# Reading the interface of a minibinder for a viral CARD protein

The target is a CARD domain-containing protein from Lymphocystivirus, and the sequence used here may be just one domain of it. The binding site spans several helices and the loops at both ends of the chain.

Target sequence: MRTMNDVDILFKNRVMFIGNLSLSVINGLLDRLLEVKVFTESELEYCNEELKTKSDKIRFLVDSCRNKGNIASNIFLRVLYKLDNDVFSMIKF

Starting minibinder, 82 residues: MKKTPDELFVEFMSQMGYALPDVGDDPEKKKKAYEKILKILKKLLKELEKQGASDDDIDFAKFMIKLFKKRIKKLEKKIAAQ

Predicted complex (target, then binder):
């Protein structure tokens, strides 16, 4: 029996996020995830200063939330809803 | 022992995973699964409202309901075109 959870939803849509998230939405996700303490300041600094491409920033965001678990992954989804309804509406469940 | 809004949303995602069959693209089966998901979402919304959850959490649950209603309508058109 396979359960579809928030971690799996992020992975299923990883390529779609890479193709569709703007830098503005990426920065908004980072800021909100820091505010609610899903990410640390070190993680934001790493993403902003060490990752050069939009695609690498998105990979980091998605993979880090997945590694932190279902609550972190669900927060990602709820923040994405607020920042970009159109991209959120493309999610495959 | 009261579940937080975060825990309620995670529980919803798990329940949704159970309701979505791992079969092909049969639109009638998909529609039935989405109708189950819609019922679960309406229960989630009621529980969030009962707890006095934030406006953002309530708006998210309402948007999910709207999203699945749209997806059900899309499937209804596909079935009618058979």
């Amino acid at each position: 029996m396979r359960t579809m959870n928030d971690v799996d939803i992020l992975f299923k849509n990883r390529v779609m996020f890479i193709g569709n998230l703007s830098l503005s939405v990426i920065n908004g996700l980072l800021d909100r995830l820091l505010e609610v303490k899903v990410f640390t300041e070190s993680e934001l600094e790493y993403c902003n200063e060490e990752l050069k491409t939009k695609s690498d920033k998105i990979r980091f965001l998605v993979d880090s939330c997945r590694n932190k678990g279902n609550i972190a992954s669900n927060i990602f989804l709820r923040v994405l809803y607020k920042l970009d309804n159109d991209v959120f509406s493309m999610i495959k469940f | 022992m009261k579940k937080t809004p975060d825990e309620l949303f995670v529980e919803f995602m798990s329940q949704m995973g159970y309701a979505l069959p791992d079969v092909g693209d049969d639109p009638e089966k998909k529609k039935k699964a989405y109708e189950k998901i819609l019922k679960i979402l309406k229960k989630l919304l009621k529980e969030l409202e009962k707890q006095g959850a934030s406006d953002d959490d309530i708006d998210f649950a309402k948007f999910m309901i709207k999203l699945f209603k749209k997806r059900i309508k899309k499937l209804e058109k596909k079935i009618a075109a058979q």

Every structure and effect on binding below comes from a prediction model, so each is a plausible estimate and none is a measurement.

The binder meets the target with helices 1 and 3. Every change is made to the binder, and each design builds on the current lead, meaning the best so far. At first, that is the starting sequence.

## Design 1: D56S

What happens when an aspartate on helix 3 becomes serine?

Result: The predicted effect is negative, and the starting sequence remains the current lead. Binder D56 rests against target K82 and forms a salt bridge with it, whereas serine makes only a hydrogen bond. That neutral contact probably does not make up for the lost charge pair.

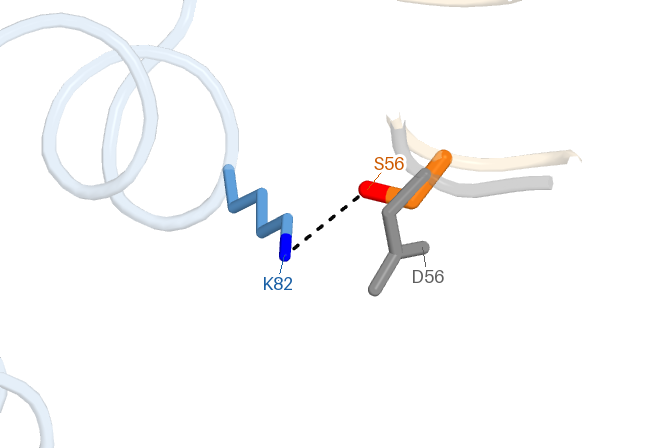
D56S beside target K82, with the old side chain in gray, the new one in orange and the target in blue. Throughout, dashed lines are the polar contacts of just the one model drawn; some don't hold up in repeat predictions, and the text doesn't count them.

## Design 2: F60M and F63L

How do methionine and leucine compare with two aromatic rings on helix 3?

Result: The modelled interface deteriorates sharply. Both original rings touch target Y81 and F88, with binder F60 also reaching target R78 and binder F63 reaching target N85. Neither replacement can be placed reliably. Broad, flat rings may suit this aromatic patch better, but the two effects cannot be separated here.

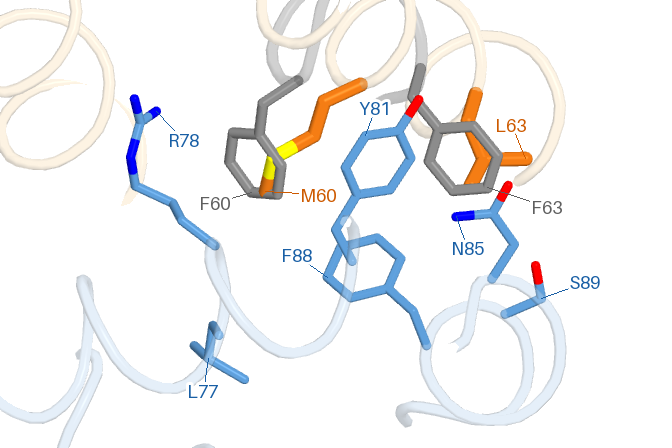
F60M and F63L with target R78, Y81, N85 and F88.

## Design 3: D57S and R71L

What follows from removing two charges on helix 3?

Result: The pair is predicted to be very damaging. Binder D57 loses its salt bridge to target R78. Binder R71 gives up hydrogen bonds to the backbone of target S89 and I91, along with packing against target F93. Neither new residue keeps a steady contact, so either loss could be responsible.

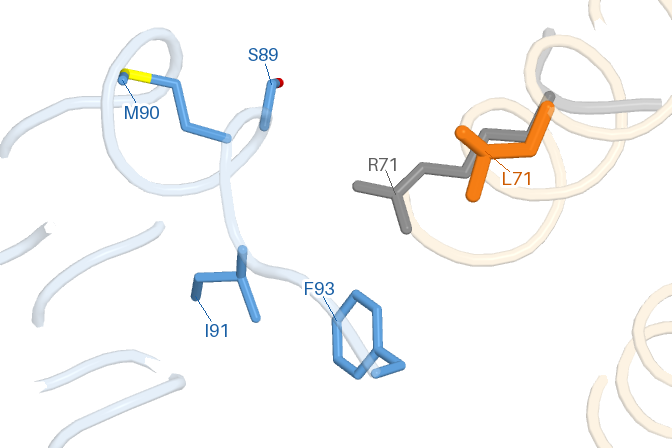
R71L with target S89, M90, I91 and F93.

## Design 4: D6E and D56E

What if an acidic side chain on each of helices 1 and 3 grows by one carbon?

Result: The predicted effect is strongly negative. Binder E56 preserves the salt bridge to target K82. Binder E6, however, lies against target I75, losing the aspartate's contact with target I71 and its salt bridge to target R78. This points to position 6, where reach may matter as well as charge, though that change is not tested alone.

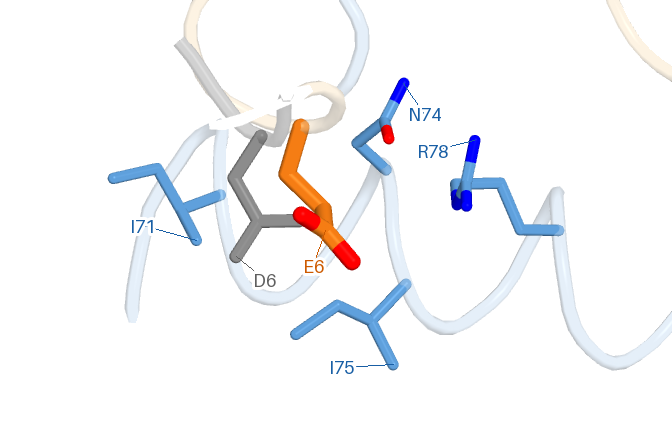
D6E with target I71, N74, I75 and R78.

## Design 5: F68L

How does leucine fare in place of this helix 3 phenylalanine?

Result: The change is predicted to be tolerated, with no clear gain, and is not carried forward. Binder F68 leans on target F93, while leucine finds no steady partner. Binder D6 also loses touch with target I71. Neither contact appears essential in this setting.

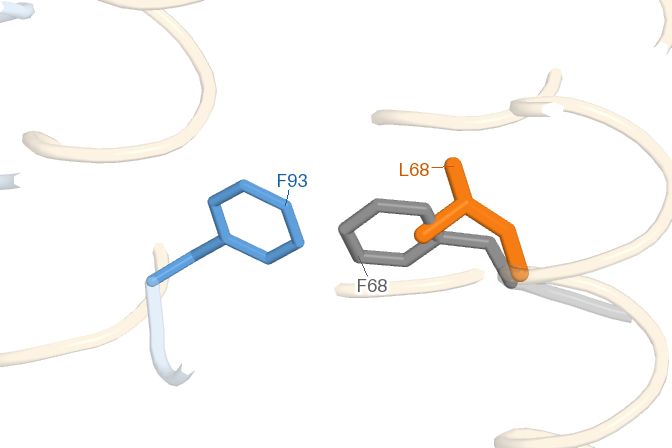
F68L beside target F93.

## Design 6: Y18K and I40L

What comes of lysine on helix 1 together with leucine on helix 2?

Result: The modelled interface improves, and both changes enter the current lead. Binder Y18 sits against target M1, whereas K18 meets target T3. A flexible, polar side chain may fit this end of the target more comfortably. Position 40 has no steady target contact before or after, but it could affect the binder's own packing, so neither change earns sole credit.

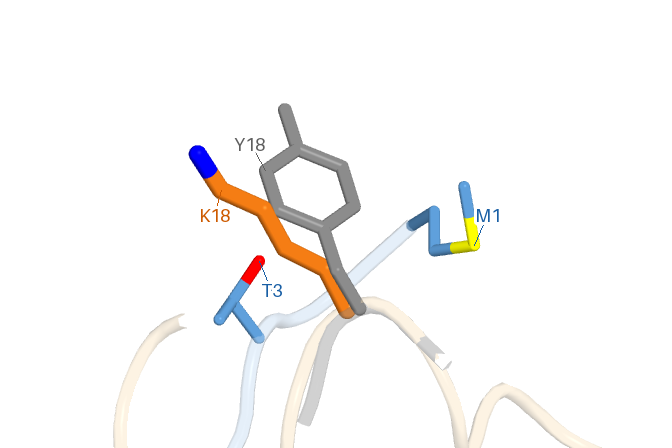
Y18K with target M1 and T3.

## Design 7: M13Q

What happens when a helix 1 methionine becomes a polar residue of similar length?

Result: This change is predicted to be highly damaging. Binder M13 lies against target D6, but the glutamine's position is uncertain, leaving no new contacts to interpret. One possible reason is that an amide is harder to strip of water than methionine's nonpolar side chain.

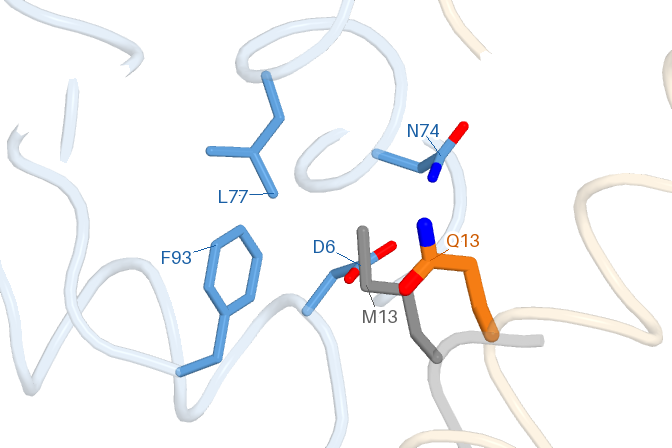
M13Q with target D6, N74, L77 and F93.

## Design 8: L67Y

How does the interface respond to tyrosine in place of a helix 3 leucine?

Result: The modelled interface deteriorates greatly. Binder L67 touches target S89, while tyrosine reaches target F93 instead. Binder L20 and F68 both lose their contacts with that ring, and binder F63 loses target N85. The bulkier residue seems to displace its neighbours.

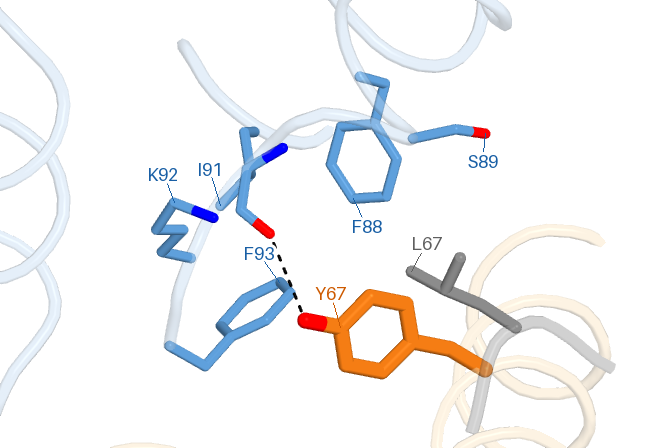
L67Y with target F88, S89, I91 and F93.

## Design 9: D56F and L67I

What if helix 3 trades an acid for a ring and a leucine for its isomer?

Result: A large negative effect is predicted. Binder F56 spreads across target R78, Y81 and K82, but cannot form the aspartate's salt bridge to that lysine. Binder position 67 shifts from target S89 to F88. The lost charge pair would fit design 1, although isoleucine's different branching may also contribute.

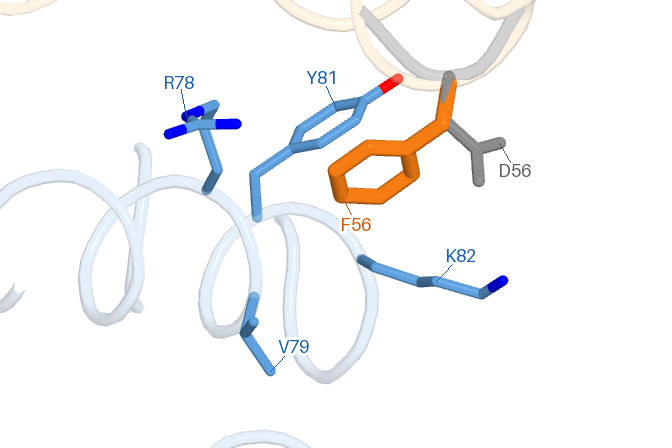
D56F with target R78, V79, Y81 and K82.

## Design 10: F68Y

What does one added hydroxyl do to this helix 3 ring?

Result: It is predicted to be severely damaging. Binder F68 contacts target F93, and tyrosine has no dependable placement. Since leucine is tolerated here, losing that contact is an unlikely explanation by itself. The hydroxyl's extra length or polarity is a more plausible cause.

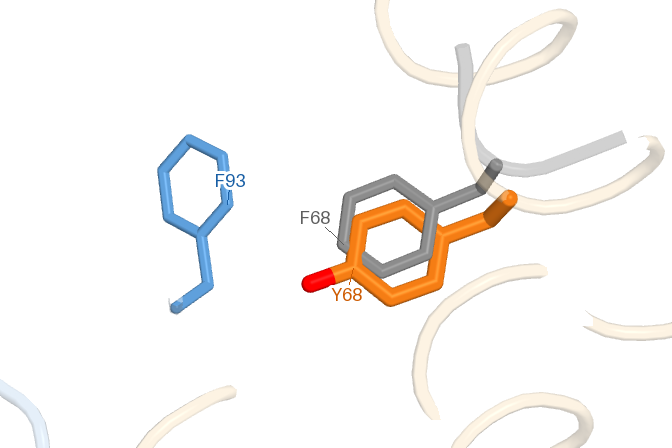
F68Y beside target F93.

## Design 11: F9Y and R71L

How does tyrosine on helix 1 combine with leucine on helix 3?

Result: The modelled interface deteriorates substantially. Binder position 9 stays against target R78 with either ring. Leucine at 71 again loses the arginine's backbone hydrogen bonds to target S89 and I91 and its contact with target F93. Binder F63 and L67 also part from target N85 and S89, respectively. As in design 3, R71L is a suspect, but it is not isolated.

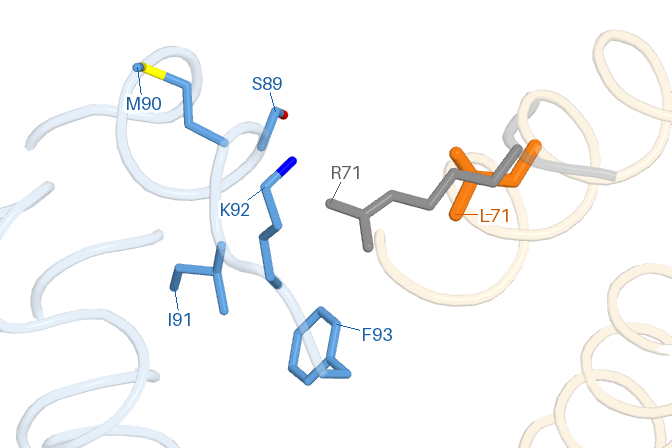
R71L with the target segment from S89 to F93.

## Design 12: D59L

What happens when this helix 3 aspartate becomes hydrophobic?

Result: The predicted effect is roughly neutral, and the current lead keeps D59. Both aspartate and leucine only graze target Y81. With so little contact, the chemistry at this position probably has little influence on the interface.

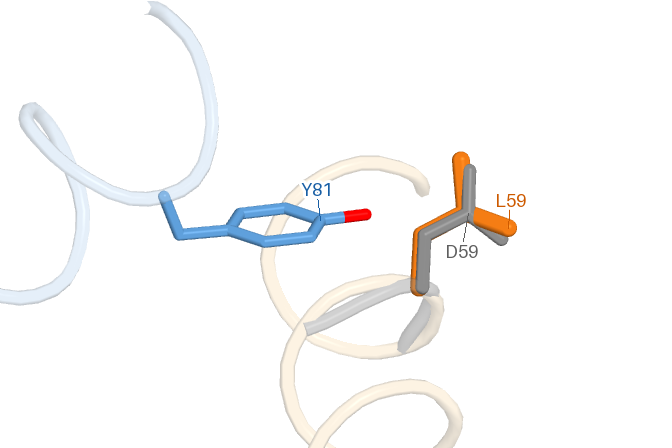
D59L beside target Y81.

## Design 13: D57A and F68Y

What if helix 3 loses a carboxylate and gains a hydroxyl?

Result: Together, the changes are predicted to be very damaging. In the current lead, binder D57 pairs with target R78 and binder F68 touches target F93. Where the replacements sit is unclear. Alanine cannot make a salt bridge, but F68Y alone already carries a large penalty, so this design says little about position 57.

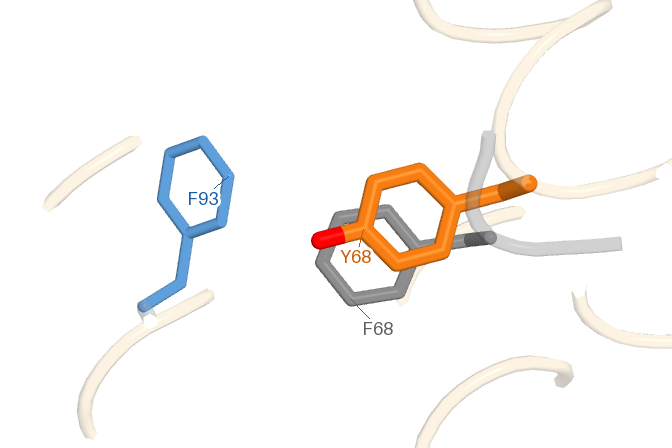
The F68Y change with target F93.

## Design 14: F9Q and F60W

What follows from removing a ring on helix 1 and enlarging one on helix 3?

Result: The predicted effect is strongly negative. Binder Q9 still meets target R78, and binder W60 retains target R78, Y81 and F88. Binder D59 even gains a backbone hydrogen bond with target Y81. The contacts do not explain this outcome.

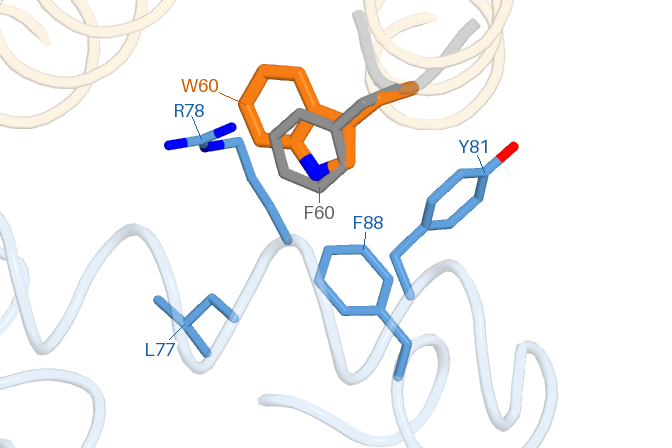
F60W with target L77, R78, Y81 and F88.

## Design 15: P21E

How does glutamate compare with proline in the loop after helix 1?

Result: The change is predicted to be advantageous and joins Y18K and I40L in the current lead. Binder P21 only brushes target M1, while E21 forms a hydrogen bond with target T3. Glutamate's reach and its ability to accept hydrogen bonds probably account for the gain, though removing proline's backbone constraint may also help.

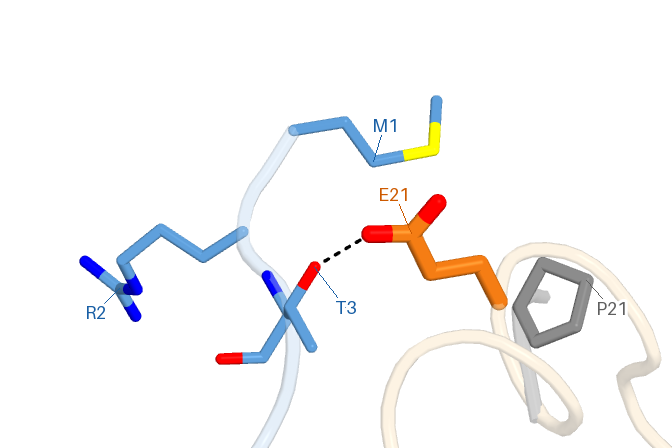
P21E with target M1, R2 and T3.

## Design 16: M13R and F63H

What happens with arginine on helix 1 and histidine on helix 3?

Result: The modelled interface deteriorates severely. Before the changes, binder M13 contacts target D6, and binder F63 contacts target Y81, N85 and F88. Arginine might seem a natural partner for the target's aspartate, yet neither new residue can be located with confidence. Added polarity at either packing position may be the cause.

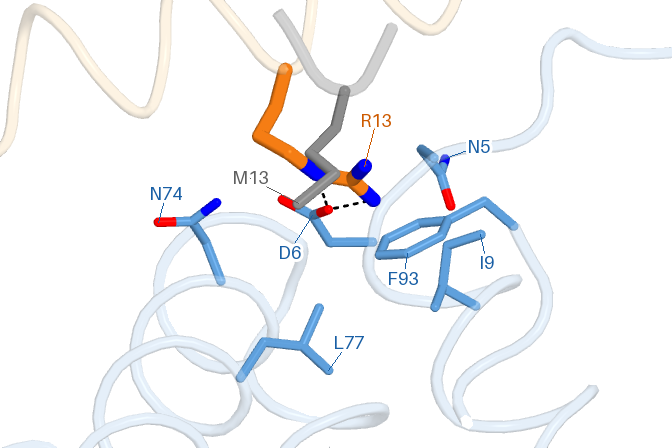
M13R with target N5, D6, I9, N74, L77 and F93.

## Design 17: M13Q and S54A

How does glutamine on helix 1 fare alongside alanine in the loop before helix 3?

Result: The predicted effect is large and negative. Binder Q13 keeps methionine's contact with target D6 and adds packing and a backbone hydrogen bond with target N5. Meanwhile, binder D6 loses target I71, and binder E21 loses its bond to target T3. Position 54 has no steady target contact either way, so M13Q is the likelier cause, consistent with design 7.

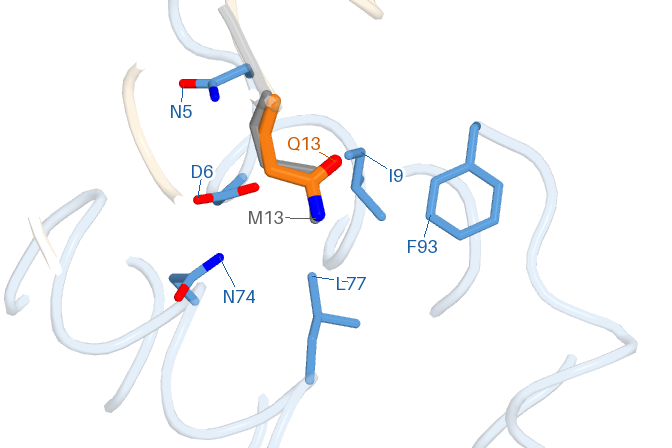
M13Q with target N5, D6, I9, N74, L77 and F93.

## Design 18: F63L

What does this helix 3 change from phenylalanine to leucine do alone?

Result: It is predicted to be highly damaging. Leucine still touches target Y81 and F88 but no longer reaches target N85. The hydrogen bond between binder E21 and target T3 also disappears. The broad ring may both fill this patch and help set the binder's orientation.

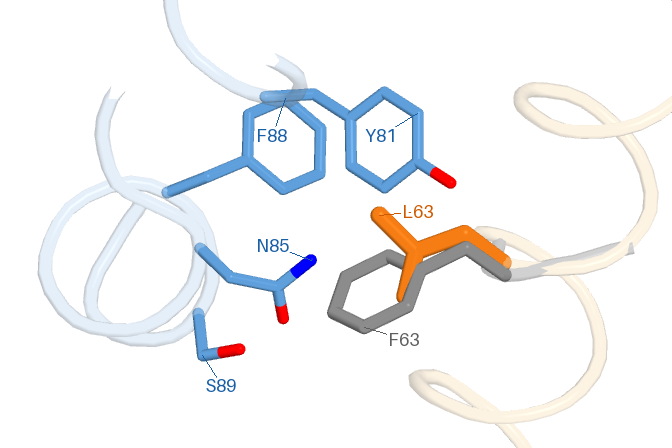
F63L with target Y81, N85, F88 and S89.

## Design 19: M13Q and S14T

What comes of placing glutamine and threonine side by side on helix 1?

Result: The modelled interface deteriorates sharply. Binder Q13 stays against target D6 and forms hydrogen bonds with target N5. Binder S14 skims target T3 and M4, whereas threonine has no steady contact. Once more, binder D6 loses target I71 and binder E21 loses target T3. Glutamine's new bonds apparently do not compensate for replacing methionine, though S14T may share the cost.

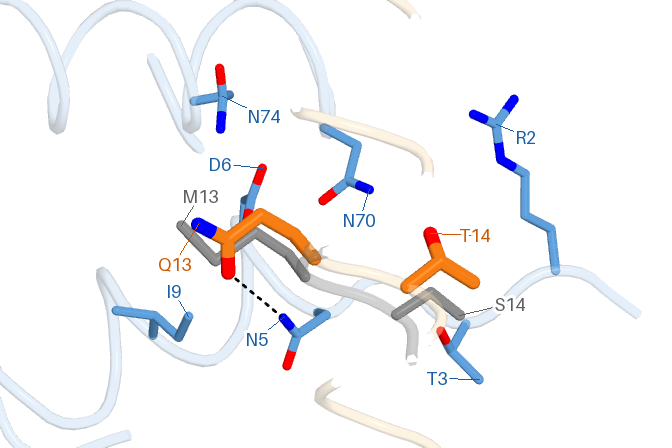
M13Q and S14T with target T3, N5, D6, I9, N70 and N74.

## The best design

Design 15 is the best overall. It carries Y18K, P21E and I40L, and its confidently modelled interface improves greatly on the starting one.

Final sequence: MKKTPDELFVEFMSQMGKALEDVGDDPEKKKKAYEKILKLLKKLLKELEKQGASDDDIDFAKFMIKLFKKRIKKLEKKIAAQ

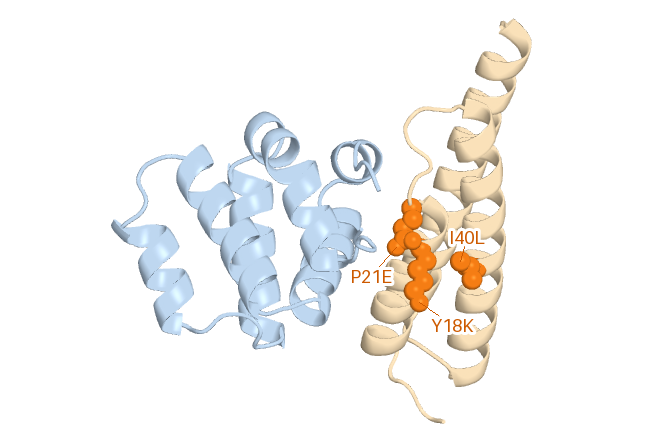
The final complex, with the target in pale blue, the binder in pale orange and the Y18K, P21E and I40L side chains as orange spheres.

## What this target wants from a binder

The predictions favor a largely nonpolar centre. On helix 3, binder F60 and F63 cover target Y81 and F88, with the clearest evidence for phenylalanine at 63. Binder M16, L20, M64 and F68 gather around target F93, and binder L67 fits against target S89. On helix 1, binder F9 meets target R78, binder V10 meets target N70, I71 and N74, and methionine is preferred at 13.

Around that centre, the predictions favor well-placed polar partners: binder D6 and D57 for target R78, binder D56 for target K82, and binder R71 for the backbone of target S89 and I91. The evidence for positions 6, 57 and 71 comes only from paired changes. Glutamate at binder position 21 adds a hydrogen bond to target T3. Binder K18 and L40 are favored as a pair, although neither has a steady target contact in the final model.

The predictions argue against glutamine at binder position 13, tyrosine at 67 or 68, leucine at 63, and removing the charge at 56. Leucine is tolerated at 59 and 68 but brings no predicted gain.